Target, the bacterial Slr1614 protein: MFLHITAVTYLHEYQIDVLFNNGRRGVVDLRCELNGKMFEPLRELPLFAQVAIDPELETVVWPNGADFAPEFLYYLAFRDDPALQEQFQRWGYCAAPVEPRQTERRAPKRQKKPSARRVPVA

Starting nanobody (VHH): QVQLVESGGALVQPGGSLRLSCAASGFTFSINFMRWYRQAPGKEREWVAGIFIGTGYTSYEDSVKGRFTISRDDARNTVYLQMNSLKPEDTAVYYCAKIEFRGGRVIPDYWGQGTQVTVSS

Computed backbone of the complex, before any changes:
């Protein structure tokens, strides 16, 4: 199923309640994800609270243009669900453990912000 | 009292280029989210490109990525759509819209009258 977000509600601080097109609903805490030029302004709670669904992008968006991929929000909401771990690995959010004899392989490089917008046009 | 006026539509050959303009008034331009939409005969209006004026961040519908560029001129309160490598399927009336964040949704609240783009053949 191609994942979309159909509704969002601001809860408090950096938490949002997200409804996905597969009928699942989850709370996502974005406190640790608001880094870098695009996302740092969202640390201001009055701006963060203005989250909305963009029907054209089919995901959440903020008034400054920031957004997140539905797959990333799904991962954050349900990261502990045993039934979803294989899917999260396919999306690149969880790496399979590396066996000790192959050297310690550090967890995958920090994933890029999934829906980072293009660099602003000058 | 928001006004949006599109211009620049014309008849062009496939492979040609056009630049559309959307002159805006009646609101604080620099803090707004603006989009271009288009409507082909017999079809629903569809999103083409968008720009957050304050940050300059842009987004594009997949079929126009790499061919169209949205931009703005803050001094003239104007948004542009540069369209290159035009195809017959780009034929449509192009509309500029001012976008509002309302009730948890992004809504195109104000529209211009549109400008016709025709790509022959």
């Amino acid at each position: 199923m191609f994942l979309h977000i159909t509704a969002v509600t601001y809860l408090h601080e950096y938490q949002i309640d997200v409804l996905f097109n597969n009928g699942r609903r989850g709370v996502v805490d974005l406190r640790c994800e608001l880094n870098g030029k695009m996302f740092e302004p969202l640390r201001e709670l009055p701006l963060f609270a203005q989250v909305a669904i963009d029907p054209e992008l089919e995901t959440v968006v903020w008034p400054n243009g920031a957004d997140f991929a539905p797959e990333f929000l799904y991962y954050l909401a349900f990261r502990d669900d045993p039934a979803l771990q294989e899917q999260f690995q396919r999306w690149g959010y969880c790496a399979a453990p590396v066996e000790p004899r192959q050297t310690e392989r550090r967890a995958p490089k920090r994933q890029k912000k999934p829906s980072a917008r293009r660099v602003p046009v000058a | 009292q928001v006004q949006l006026v599109e211009s620049g539509g014309a008849l062009v050959q496939p492979g040609g280029s056009l630049r559309l303009s959307c002159a805006a008034s009646g609101f604080t331009f620099s803090i707004n989210f603006m989009r271009w939409y288009r409507q082909a005969p017999g079809k629903e209006r569809e999103w083409v490109a968008g720009i957050f004026i304050g940050t300059g961040y842009t987004s594009y519908e997949d079929s126009v990525k790499g061919r169209f560029t949205i931009s703005r001129d803050d001094a003239r309160n104007t948004v542009y759509l540069q369209m290159n490598s035009l195809k017959p399927e780009d034929t449509a009336v192009y509309y500029c819209a001012k976008i509002e964040f309302r009730g948890g949704r992004v809504i195109p609240d104000y529209w211009g009258q549109g400008t016709q783009v025709t790509v022959s053949s």

The site centres on target residues Ala52 to Leu57 and Val61 to Gly65, each a short stretch of strand running into a loop. Numbering is sequential along each chain, with no antibody scheme applied. Nothing here rests on measurement; every structure and every effect is a prediction.

In the starting design, the binder's CDR3 makes backbone-to-backbone hydrogen bonds from Gly104 and Val106 to target Ile53, with binder Phe101 lying on the neighbouring surface. CDR2 covers the target loop around Asn64. Binder Arg35 forms a salt bridge with target Asp54, and Trp47 of the binder's framework rests against target Glu56 and Leu57.

Round 1 is T58Y, in CDR2. Should this mutation be made, recognition of the target is predicted to continue about unaltered. Binder Thr58 touches Val121, the target's last residue, and the tyrosine touches target Val119 instead. Trading one contact near the chain's end for another seems to be worth little, and the starting design remains the running best.

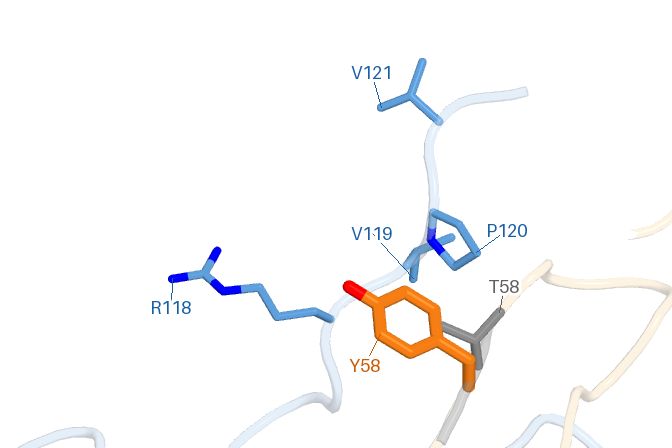
T58Y, with the old side chain in gray, the new one in orange, and target Arg118, Val119, Pro120 and Val121 in blue. The close-ups each come from a single predicted structure, whose polar contacts are dashed; the text counts only contacts that most of the models share.

Round 2 moves next door. As far as predicted binding goes, Y57I is beneficial. Binder Tyr57 lies against target Met38 and Pro120, whereas isoleucine keeps only Met38. A compact aliphatic group is a reasonable partner for methionine and may sit there more comfortably than a phenol ring, though the contacts alone don't explain the gain. Y57I is carried forward.

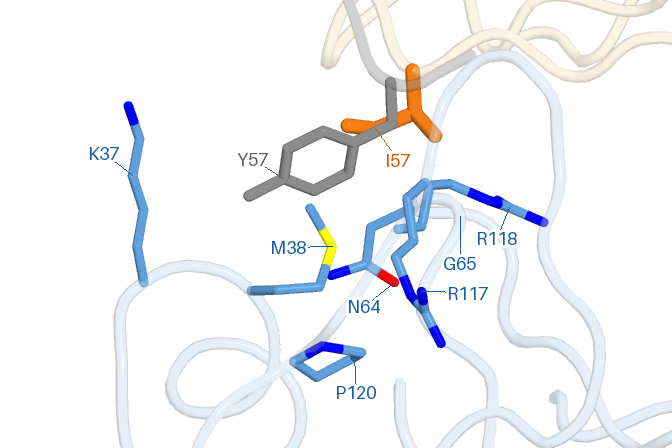
Y57I, shown with target residues including Met38, Asn64, Gly65 and Pro120.

In round 3, F101W in CDR3 leaves the nanobody a stronger predicted binder. Binder Phe101 contacts target Ala52, Val61, Trp62 and Pro63. Of these, tryptophan keeps only Pro63, but it adds a hydrogen bond to the backbone of target Gln50. Nearby, binder Val106 stops packing against target Ile53. An indole offers an NH donor that a phenyl ring lacks, so the new bond plausibly outweighs the lost packing. F101W joins the running best.

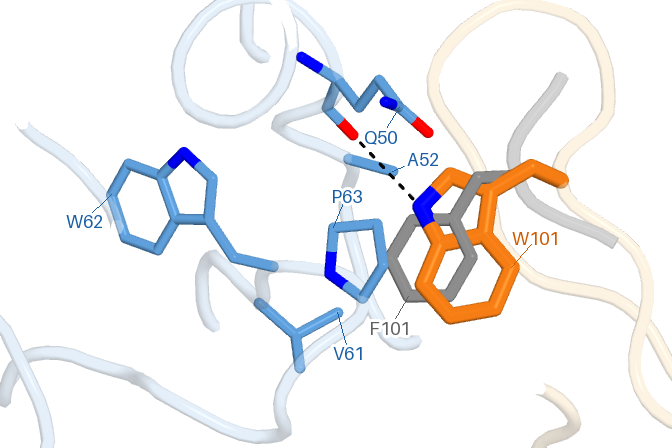
F101W beside target Gln50, Ala52, Val61, Trp62 and Pro63.

Round 4 returns to CDR2. Should F52N be made, recognition is expected to deteriorate sharply. In the running best, binder Phe52 spreads across target Val61, Pro63, Asn64 and Gly65. With asparagine there, the nanobody cannot be placed reliably on the target, so there are no new contacts to read. Proline and glycine offer a surface well suited to a flat ring, and a small polar amide probably cannot cover it. Phe52 stays.

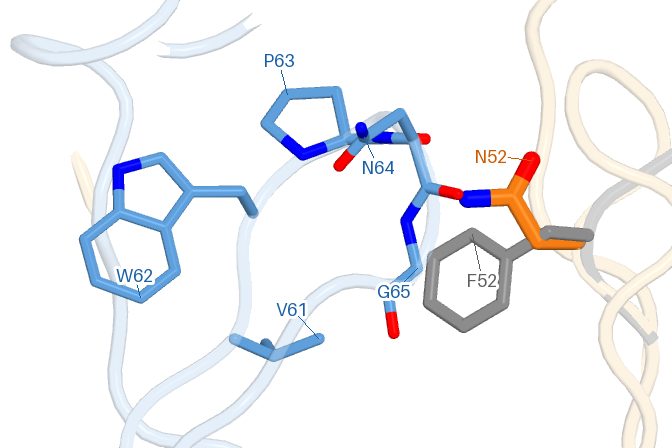
F52N laid onto the earlier design's pose, with target residues Val61 through Gly65.

Round 5 is T55A, also in CDR2, and as far as modelled binding goes it is highly detrimental. Binder Thr55 nestles against target Asn64 and hydrogen-bonds to its backbone. The alanine variant has no dependable binding geometry. Losing the hydroxyl is the likely cause, although alanine also removes a methyl group and this round cannot separate the two. The running best keeps its threonine.

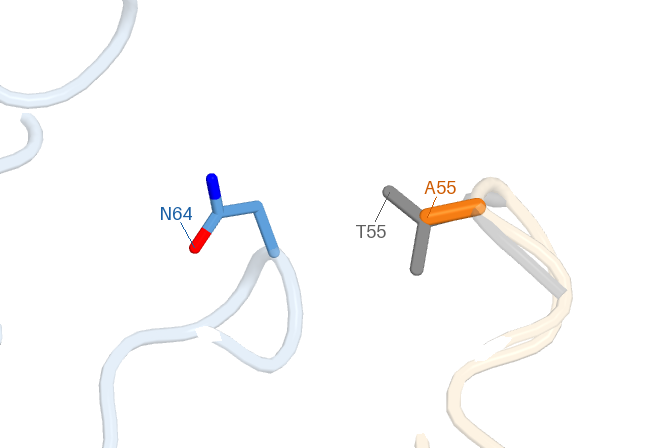
T55A superimposed on the earlier design's pose, next to target Asn64.

In round 6, R105Y in CDR3 is predicted to leave the nanobody a stronger binder. Binder Arg105 only grazes target Thr6, Ala52, Ile53 and Pro55. Tyrosine settles against target Ile53 and hydrogen-bonds to the backbone of target Thr6. It looks as though a flexible charge with no acidic partner has given way to a side chain that uses both its ring and its polarity. The running best now carries Y57I+F101W+R105Y.

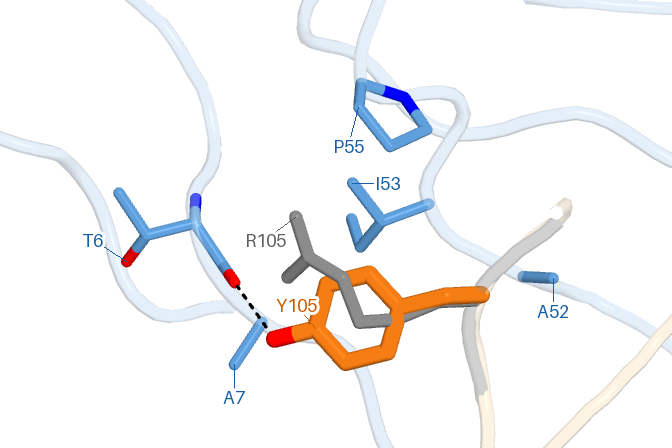
R105Y among target Thr6, Ala7, Ala52, Ile53 and Pro55.

Round 7 turns to CDR1. Should F33L be made, computed recognition of the target will deteriorate. Binder Phe33 merely brushes target Asp54, and leucine makes no lasting target contact. Binder Val106 also loses the contact it has with target Val61 in the running best. That suggests an indirect job for the phenyl ring, perhaps supporting CDR3, and the mutation is dropped.

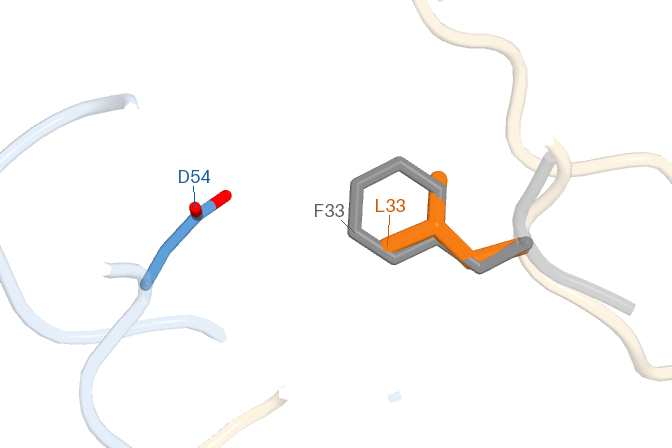
F33L, shown with target Asp54.

Round 8 tries F33W at the same position. For predicted binding, this one is severely detrimental. Tryptophan packs against target Asp54 and Val61, where phenylalanine hardly reaches the target at all, so the contacts don't account for the result. Extra bulk may disturb the surrounding fit. With leucine also losing, the position seems to need phenylalanine's particular size and shape, and binder Phe33 is retained.

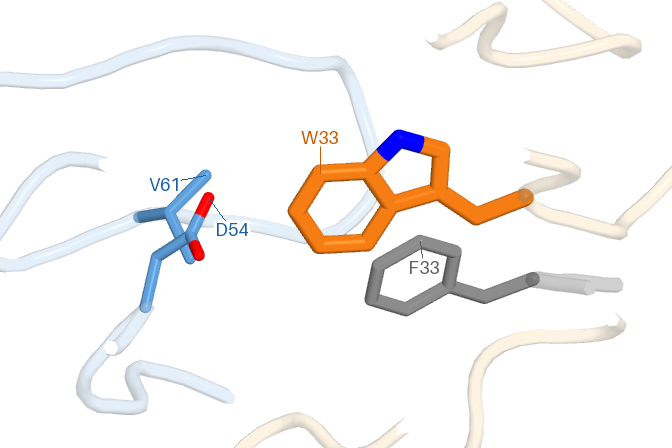
F33W, shown with target Asp54 and Val61.

In round 9, W101G leaves the nanobody a far weaker binder in the prediction. Glycine removes the whole side chain at the position that contacts target Pro63 and bonds to the backbone of target Gln50, and no trustworthy bound arrangement emerges. It may also make CDR3 floppier, but the missing ring is the simplest explanation. Binder Trp101 stays.

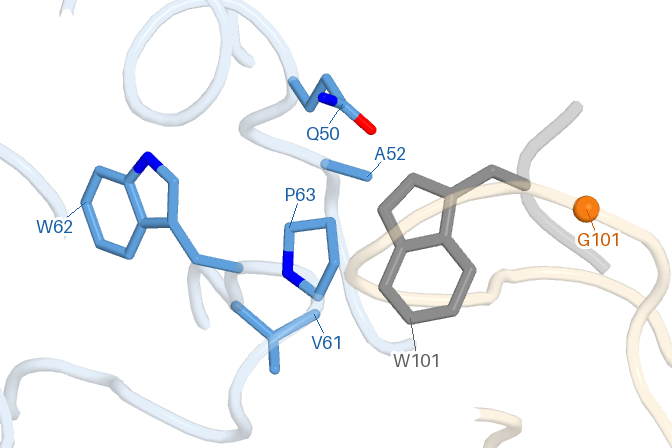
W101G placed on the earlier design's pose, with target Gln50, Ala52, Val61, Trp62 and Pro63.

Round 10 is R35Y, in CDR1. Should it be made, recognition is predicted to deteriorate greatly. Binder Arg35 pairs its positive charge with target Asp54 and lies against target Glu56. With tyrosine, the nanobody's position on the target becomes uncertain. A neutral ring cannot replace a salt bridge on this acidic patch, which probably explains why the swap that helps at binder position 105 hurts here. The arginine is kept.

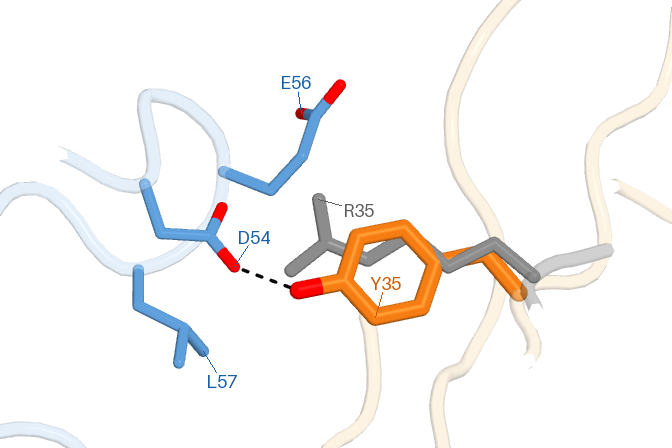
R35Y near target Asp54, Glu56 and Leu57.

In round 11, F52W is expected to leave the nanobody a weaker binder. Tryptophan still covers target Pro63, Asn64 and Gly65, but it loses phenylalanine's contact with target Val61, and binder Val106 comes off Val61 too. Binder Trp101 picks up target Ala52 and Trp62, evidently without making up the difference. The penalty is milder than for asparagine, suggesting that a ring matters here and that the smaller one fits better. Binder Phe52 remains.

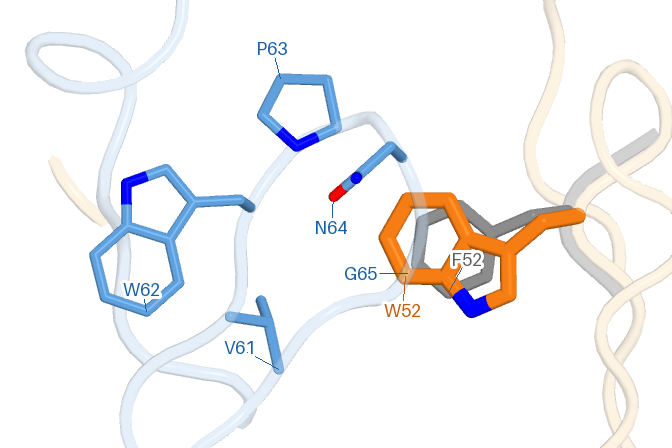
F52W against target Val61, Trp62, Pro63, Asn64 and Gly65.

Round 12 is I57P, and as far as computed binding goes it is roughly neutral. Proline preserves isoleucine's contact with target Met38 and adds target Gly65, while binder Trp101 gains target Trp62. Another compact nonpolar residue apparently serves just as well, with no clear return on the added contacts. The running best keeps Ile57.

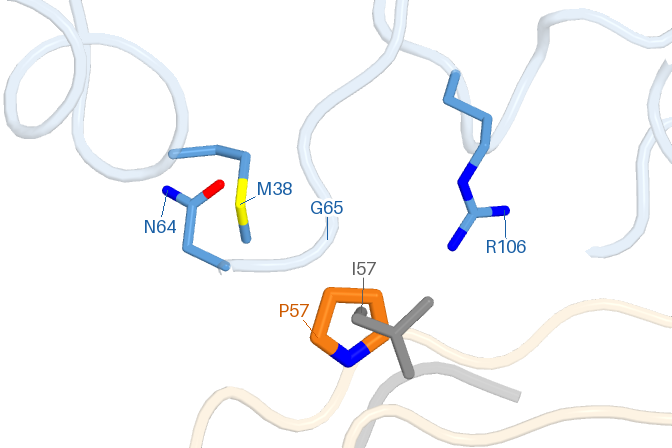
I57P with target Met38, Asn64, Gly65 and Arg106.

In round 13, S59D in CDR2 leaves the nanobody about an equally good predicted binder. Binder Ser59 has no consistent contact with the target. Aspartate reaches target Leu57, but it also brings a negative charge close to target Asp67. The packing and the repulsion may cancel, or both may be minor. The mutation is not carried forward.

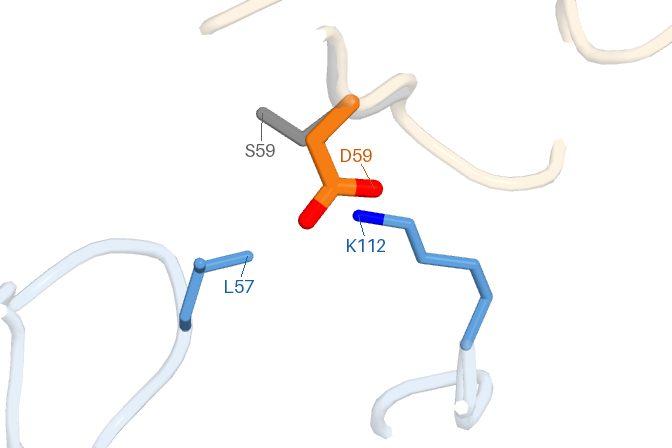
S59D with target Leu57 and Lys112.

Round 14 revisits CDR3. Should W101V be made, modelled recognition will deteriorate badly. In place of tryptophan's bond to target Gln50 and its contact with target Pro63, valine just skims target Ala52. The nanobody shifts on the target, and binder Val106 loses target Val61. Taken with the glycine result, this implies that hydrophobicity alone is insufficient and the position needs the reach of a large ring. The running best is unchanged.

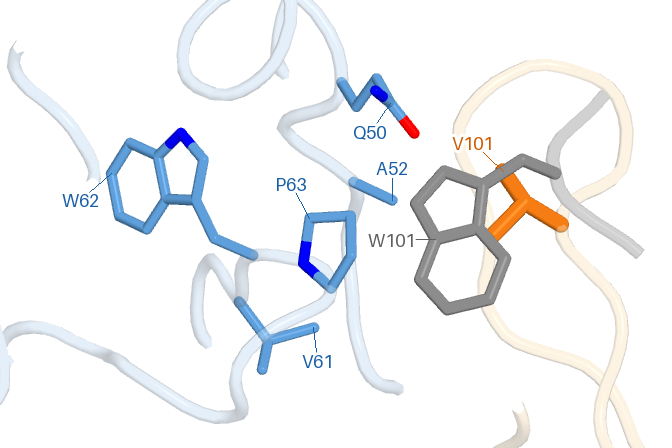
W101V beside target Gln50, Ala52, Val61, Trp62 and Pro63.

Round 15 is I57W. As far as binding the target goes, it is predicted to be detrimental. Tryptophan keeps target Met38 and adds target Gly65, the same partners proline has, so the contacts alone can't explain the drop. Size is the likelier reason, since isoleucine beats both tyrosine and tryptophan while proline matches it. Binder Ile57 stays.

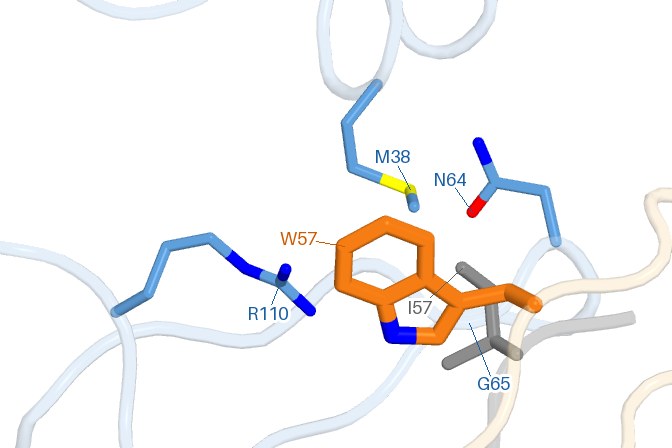
I57W with target Met38, Asn64, Gly65 and Arg110.

The best design overall is Y57I+F101W+R105Y: QVQLVESGGALVQPGGSLRLSCAASGFTFSINFMRWYRQAPGKEREWVAGIFIGTGITSYEDSVKGRFTISRDDARNTVYLQMNSLKPEDTAVYYCAKIEWRGGYVIPDYWGQGTQVTVSS

It is predicted to be a far better binder than the starting nanobody, with moderate confidence in the modelled interface.

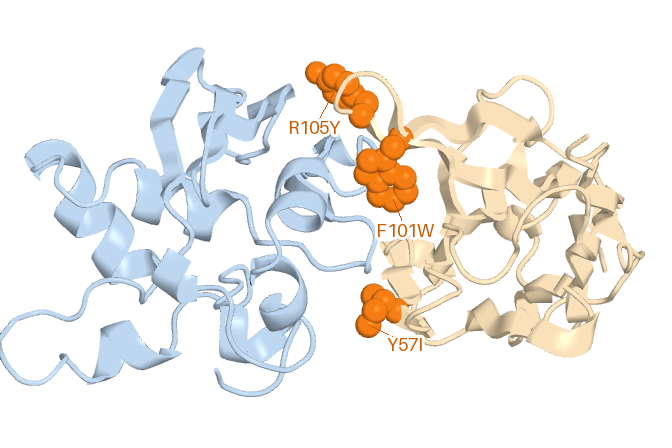
The whole final complex, with the target in pale blue, the binder in pale orange, and the side chains changed by Y57I+F101W+R105Y as orange spheres.

So what does this target want? In the binder's CDR3, the predictions favor aromatic side chains that can also hydrogen-bond to the target's backbone. Trp101 does so at target Gln50 while resting on target Pro63, and Tyr105 does so at target Thr6 while resting on target Ile53. Binder Gly104 and Val106 still pair with the backbone of target Ile53, though neither is tested by mutation.

Elsewhere on the binder, the predictions favor a positive charge at Arg35 facing target Asp54 and Glu56, a phenyl ring at Phe52 over target Val61 and Pro63 to Gly65, and a small hydrogen-bonding residue at Thr55 for target Asn64. Binder position 57 does best with something compact and nonpolar against target Met38, and binder Phe33 is worth keeping despite its slight contact.

The changes to avoid, on these predictions, are shrinking binder positions 52, 55 or 101, swapping Arg35 for a neutral ring, putting leucine at 33, and putting tryptophan at 33, 52 or 57. The mutations tried at binder positions 58 and 59 make little difference, and touching more of the target does not by itself improve predicted binding.